The target was the anti-sigma factor antagonist from Streptosporangium.

Target sequence: MSDIPNNSGFHVRADTRGRCTTLHAAGALDYGSSPLLKEQTDAVLEAMDHPRLVIDLTEVTFCDSTGYGVLMYALTHVRRLAGTLILVGTSAVMRQRLNRLGVGELFDTRSTVEEAINAFPAPG

Starting nanobody binder, numbered sequentially: EVQLVESGGGLVQPGGSLRLSCAASGFSLSTSVMSWVRQAPGKGLEWVADIVGIGGYIYYVDSVKGRFTISRDNAKKSLYLQMNSLRAEDTAVYYCARPDLRSTEPLAFDHRGQGTLVTVSS

Backbone model:
Amino acid sequence: MSDIPNNSGFHVRADTRGRCTTLHAAGALDYGSSPLLKEQTDAVLEAMDHPRLVIDLTEVTFCDSTGYGVLMYALTHVRRLAGTLILVGTSAVMRQRLNRLGVGELFDTRSTVEEAINAFPAPG
Amino acid sequence: EVQLVESGGGLVQPGGSLRLSCAASGFSLSTSVMSWVRQAPGKGLEWVADIVGIGGYIYYVDSVKGRFTISRDNAKKSLYLQMNSLRAEDTAVYYCARPDLRSTEPLAFDHRGQGTLVTVSS
Repeated sequence: MSDIPNNSGFHVRADTRGRCTTLHAAGALDYGSSPLLKEQTDAVLEAMDHPRLVIDLTEVTFCDSTGYGVLMYALTHVRRLAGTLILVGTSAVMRQRLNRLGVGELFDTRSTVEEAINAFPAPG
Repeated sequence: EVQLVESGGGLVQPGGSLRLSCAASGFSLSTSVMSWVRQAPGKGLEWVADIVGIGGYIYYVDSVKGRFTISRDNAKKSLYLQMNSLRAEDTAVYYCARPDLRSTEPLAFDHRGQGTLVTVSS
């Protein structure tokens, strides 16, 4: 698997187990880097019906409004495909910001990728 | 209370253009996900476009990419759909809508306007 970092060293690594794909993001998630996460999200969502997507934010060190926007984009797009999005590793700062934006309750969040993988609903 | 009011529909020839408007009130347009959806005669709802308020990300159904542009003006509390290169299959009642993202259903909306009719006919 190859990473495509931006100028700030941000990168995304995809790891697929069965019908679940995890995108492991690291670095600053901002205007310059969020297109990389969006591109990887689009690739996952185009590859399957009813996608099961985990976005692992554990190594994300900064997130601005464009970063939160791409998470909302991922949620919305997953819903259009009747899939499920789970976030892993949201920091207290990220959770506080999502709540201030009025969208915190929309995301299913888990502590670990293994917990997230085990949390996807049964088919149908 | 949330209100969504569409306007701008009408009769247009194939290849023509229309601009739909949606006046939104009672909620924060700038942080909301907003959608255009349409319902052709005798058909179910079809999602057309989303704009994600936070960050401004936009997504279209494939059949309208390159022809339709969703946009918003937060100061005027308005959502727009510019429709170019219209085709007969674009004939539908068009609604602006706020998706219900608490639902796992693909076409769940917590609010939808009354709609505006677009007819594309030669």

All structures and binding outcomes here were predicted by computation, not measured in an assay.

The first variant made the changes I54S/P106Q in the binder. I54 had rested against target Y68, G69 and L101, while P106 lay against target R80 and A82 and formed a backbone hydrogen bond to R80. The result was a large predicted loss. No reliable pose emerged, so the cause was uncertain, though both changes put polar groups where nonpolar ones had packed.

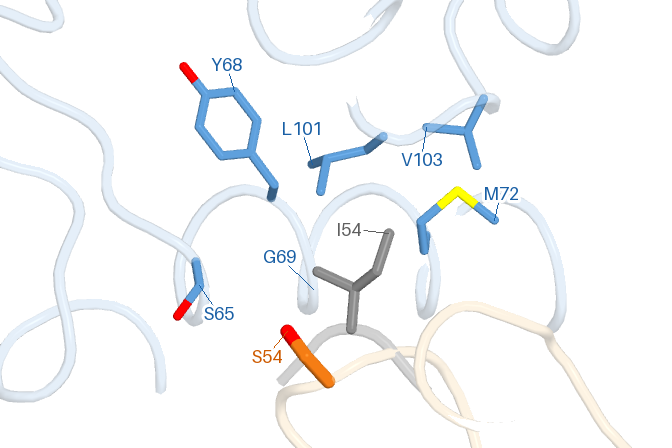
I54S overlaid on the earlier pose near target Y68, G69 and L101, with the old side chain gray, the new one orange and target residues blue. Dashes in these pictures mark polar contacts in a single prediction; a bond that most other predictions lack is treated as absent in the text.

Y57F/I58K altered CDR2 of the starting design. Y57 had contacted target K38, G69, V70 and Y73 and hydrogen-bonded to the T66 backbone; I58 grazed target Y73. This variant was a better predicted binder and became the running best. F57 kept those neighbours and packed against T66, suggesting that the ring mattered more than its hydroxyl. K58 hardly reached the target.

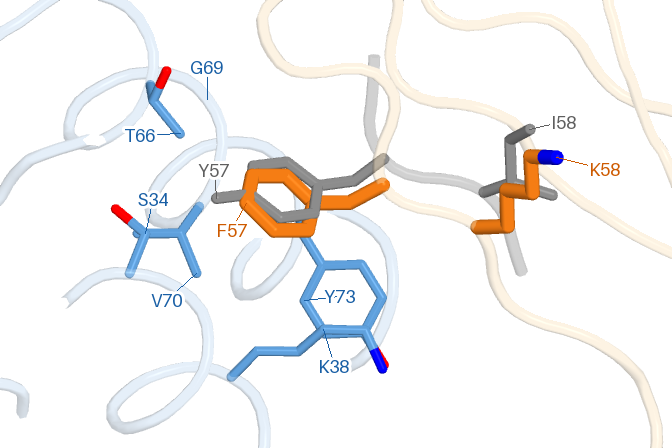
Y57F/I58K beside target K38, T66, G69, V70 and Y73.

K58T/P99R came next. K58 had only brushed target K38 and Y73, as P99 in CDR3 had target R80. The pair was expected to enhance affinity and was carried forward. T58 stayed peripheral, and binder L101 gained contact with target M72, but R99 put a like charge beside target R80, which lost its hydrogen bonds to binder S35 and P106. These contacts did not readily explain the gain.

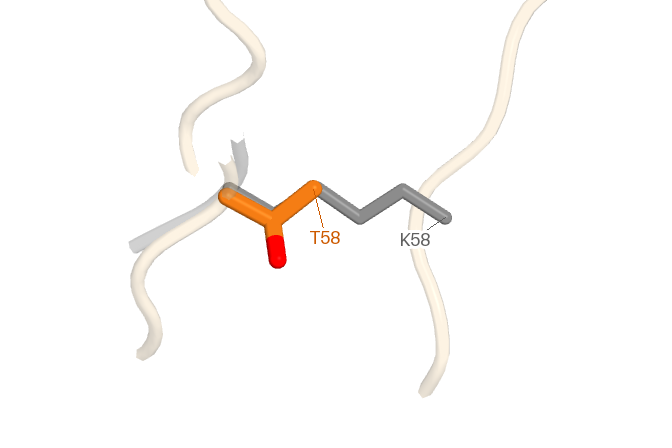
K58T, with no target residue near enough to draw.

In F57H/L101W, the old F57 had spanned target S34, K38, T66, G69, V70 and Y73. Binder L101 had touched target M72 and L106, with a backbone hydrogen bond to R79. This was a far poorer predicted binder, with no dependable pose. Histidine may have been too polar, or tryptophan too bulky.

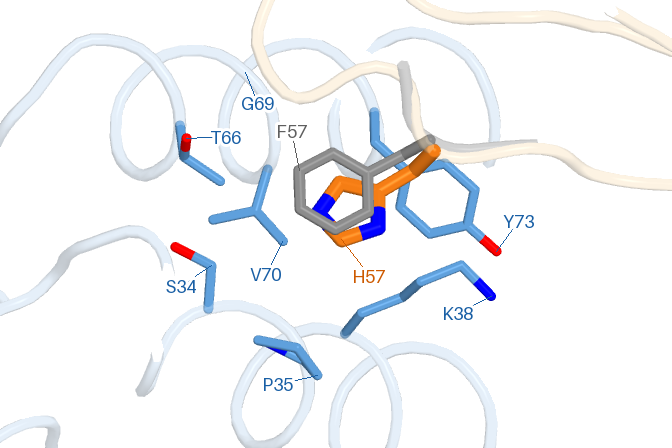
F57H overlaid on the earlier pose near target K38, V70 and Y73.

R102I/T104Y changed two CDR3 residues at the rim, where R102 had skimmed target L106 and T104 target R79. A large predicted loss followed. Y104 settled against R79, I102 stayed marginal, and binder F57 lost contact with target S34. Such small differences left the outcome unexplained.

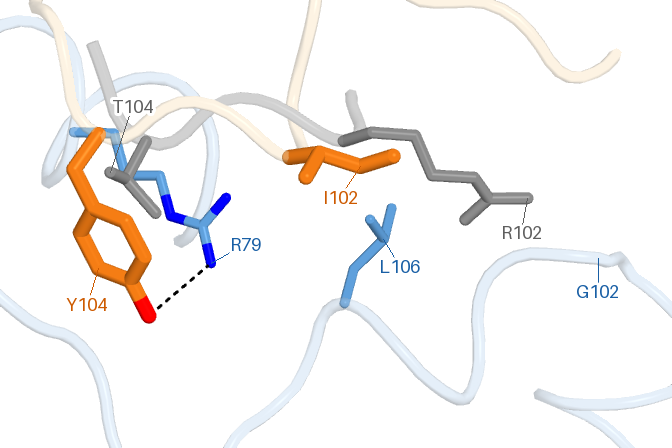
R102I/T104Y with target R79, G102 and L106.

R99F/T104Y replaced the arginine beside target R80 and the threonine that had brushed target R79. It brought a predicted gain and became the running best. F99 lay against target T76, R79 and R80, Y104 leaned on R79, and binder S35 regained its hydrogen bond to R80. Phenylalanine plausibly relieved charge repulsion while covering the long arginine side chains. T104Y had now appeared in both a loss and a gain, so its own contribution was unclear.

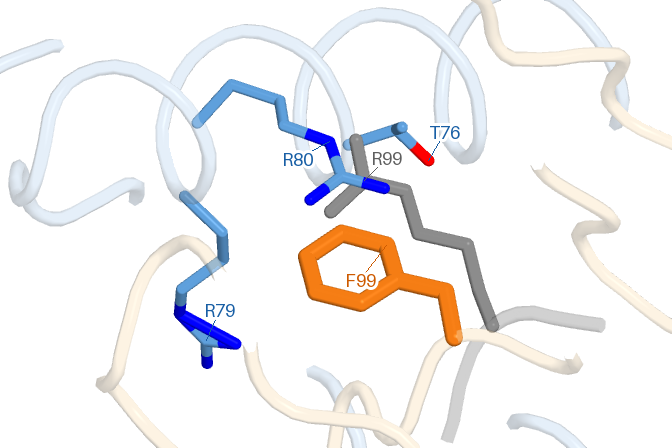
R99F with target T76, R79 and R80.

Before V33N/Y104D, V33 in CDR1 had made glancing contact with target M72 and T76, and Y104 had rested on target R79. The changes were expected to reduce affinity greatly. The pose shifted, and neither new residue held a lasting contact. Losing nonpolar surface may have been responsible; aspartate's opposite charge did not secure a pairing with R79.

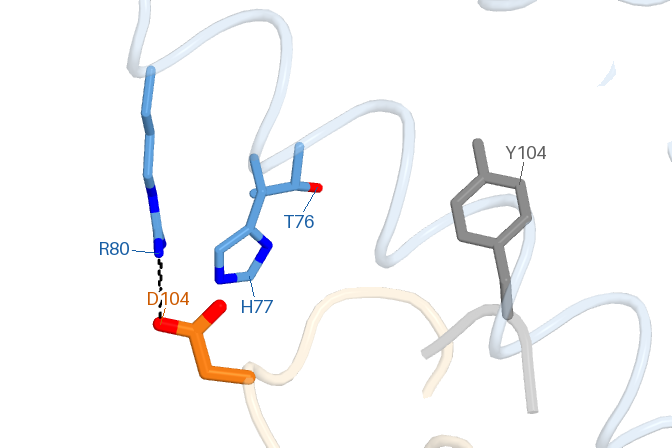
Y104D near target T76, H77 and R80, with the earlier binder overlaid on the variant's pose.

D50N/P106Q involved two partners of target R80. D50 had formed a salt bridge with it and touched target T76, while P106 supplied packing and a backbone hydrogen bond. The variant was a much poorer predicted binder and could not be placed reliably. Neutralizing D50 probably hurt, although P106Q had also featured in an earlier loss.

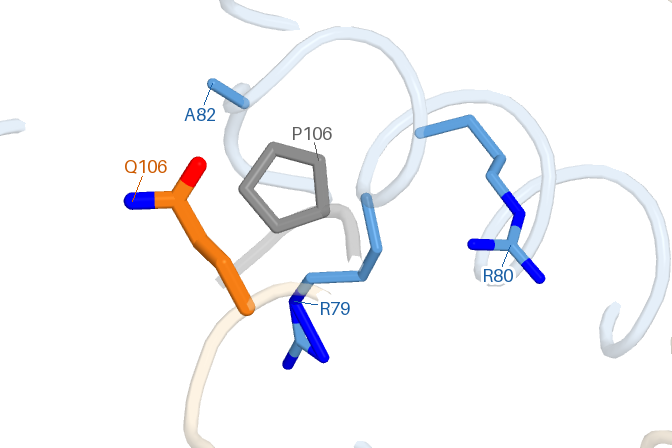
P106Q overlaid on the earlier pose beside target R79, R80 and A82.

F99W/L107Y enlarged two CDR3 side chains. F99 had contacted target T76, R79 and R80, whereas L107 scarcely reached R80. The predicted loss was large. Y107 packed against R80, but W99 no longer did so against R79, and the hydrogen bonds from binder S35 to target R80 and binder Y59 to target H77 disappeared. The added bulk may have crowded neighbouring interactions.

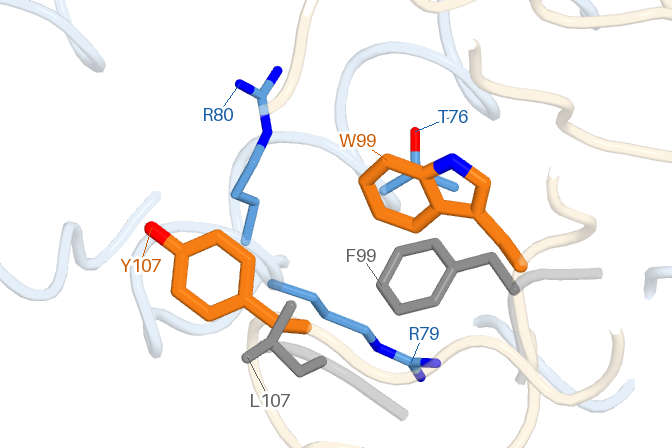
F99W/L107Y with target T76, R79 and R80.

D50P/Y104K exchanged the aspartate paired with target R80 and the tyrosine lying on target R79. It was expected to reduce affinity sharply, and no trustworthy pose was found. Removing an acid and adding a base probably suited these arginines poorly, and proline may also have distorted the binder's backbone.

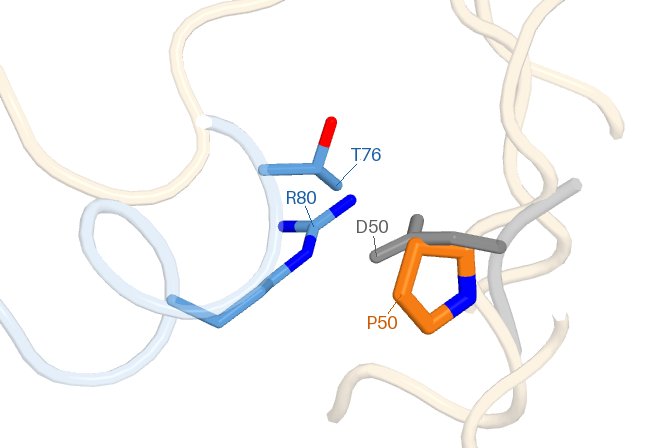
D50P overlaid on the earlier pose beside target T76 and R80.

F57E/L101N altered both CDR2 and CDR3. F57 had covered the target patch around G69, V70 and Y73, and binder L101 had nestled against target L75, R79 and L106. The outcome was a large predicted loss, without a convincing pose. Polar side chains were likely poor substitutes on these largely nonpolar surfaces, even with target K38 nearby as a possible partner for glutamate.

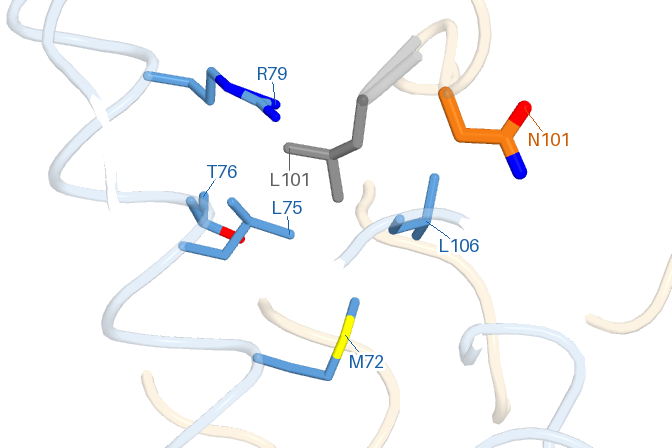
L101N overlaid on the earlier pose near target M72, L75, R79 and L106.

D50N/L101F revisited the salt bridge to target R80 and the leucine against target L75, R79 and L106. This variant was a far poorer predicted binder whose placement remained uncertain. The missing charge could have explained it, as could a ring too large for the leucine's space.

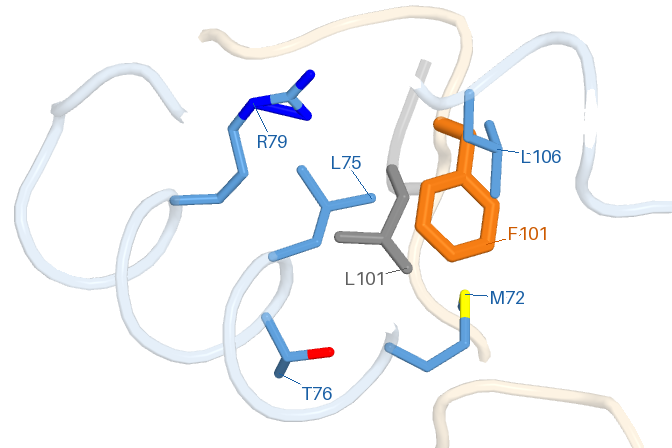
L101F overlaid on the earlier pose near target M72, L75, R79 and L106.

F57P/S103A replaced the ring lying across target G69, V70 and Y73, along with a serine that just reached target R79. Predicted affinity fell steeply, and no pose was reliable. Proline seemed the likelier cause, since it covers less surface and constrains the backbone, but the changes were not tested separately.

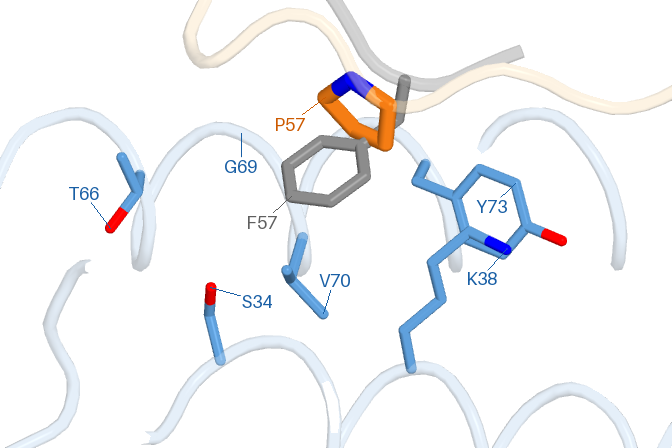
F57P with target K38, T66, G69, V70 and Y73.

F99R/Y104R substituted arginines for the rings that had together contacted target T76, R79 and R80. The variant was a poorer predicted binder. R99 made only faint contact, and R104 hydrogen-bonded to target T84 but sat close to the positive R79. Binder D50 and S35 lost their bonds to R80, consistent with extra positive charge unsettling this region.

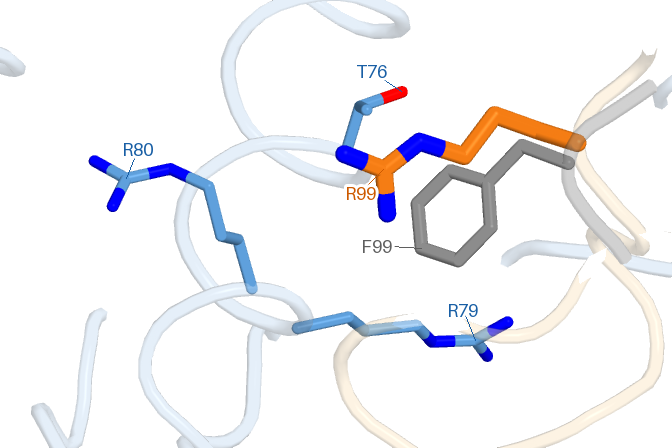
F99R with target T76, R79 and R80.

With S35D/Y104P, the serine hydrogen-bonded to target R80 and the tyrosine on target R79 were both replaced. A large predicted loss resulted. The binder adopted a different pose, in which D35 bonded to target S65 and P104 had no stable contact. A second acid near binder D50 may have disturbed the arrangement around R80, or proline may have reshaped CDR3.

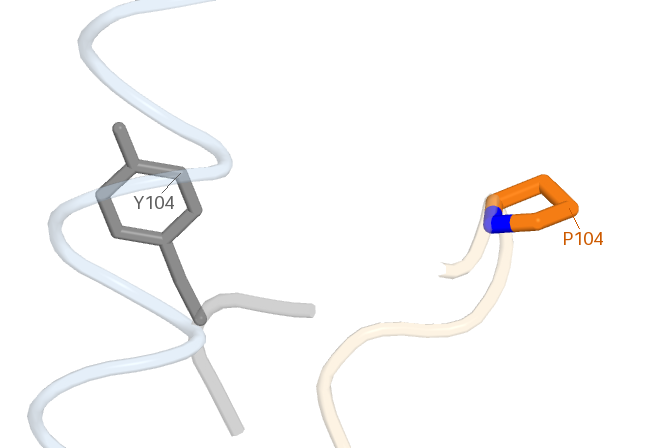
Y104P, with the earlier binder overlaid on the variant's pose and no target residue near enough to draw.

S35D/I54M combined the same change to a partner of target R80 with one at I54, which had touched target G69 and L101. It was expected to reduce affinity greatly. Again the pose differed and D35 bonded to target S65, while M54 found no lasting partner. The recurrence pointed toward S35D, though it was never tried alone.

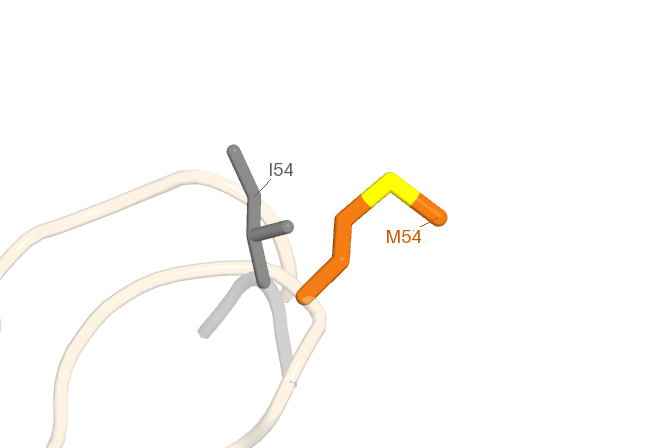
I54M, with the earlier binder overlaid on the variant's pose and no target residue within drawing range.

The best design overall carried Y57F/I58T/P99F/T104Y and was a far better predicted binder than the start, with a confidently modelled interface.

Final sequence: EVQLVESGGGLVQPGGSLRLSCAASGFSLSTSVMSWVRQAPGKGLEWVADIVGIGGFTYYVDSVKGRFTISRDNAKKSLYLQMNSLRAEDTAVYYCARFDLRSYEPLAFDHRGQGTLVTVSS

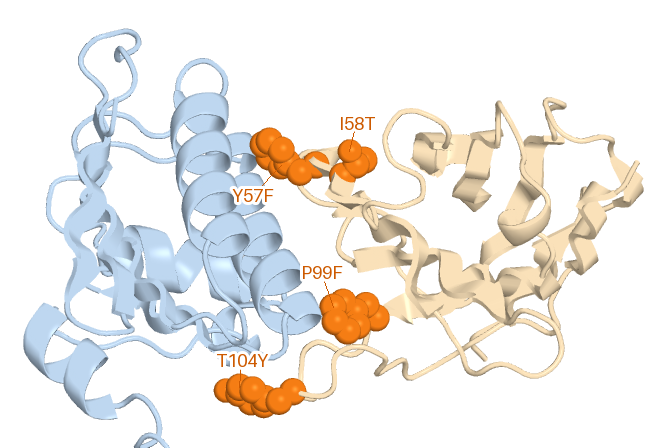
The final complex, with the target pale blue, the binder pale orange and side chains that differ from the start as orange spheres.

Against this target, the predictions favored a binder that surrounded target R80 with an acid at binder position 50, a small neutral hydrogen-bonding residue at 35, and packing from W47, Y59 and P106. Beside target R79 and R80, they preferred phenylalanine at binder position 99 and accommodated tyrosine at 104. Along the target's helical surface, they favored nonpolar coverage from binder V52, I54, F57 and L101, with Y59 hydrogen-bonded to target H77.

They disfavored variants that removed the charge at binder position 50, added an acid at 35, made 54, 57, 101 or 106 more polar, or exceeded the size of phenylalanine at 99 or leucine at 101. Variants with proline at 50, 57 or 104, or a charge at 104, were also poorer predicted binders. Because every variant paired two changes, these preferences for individual positions remained inferences.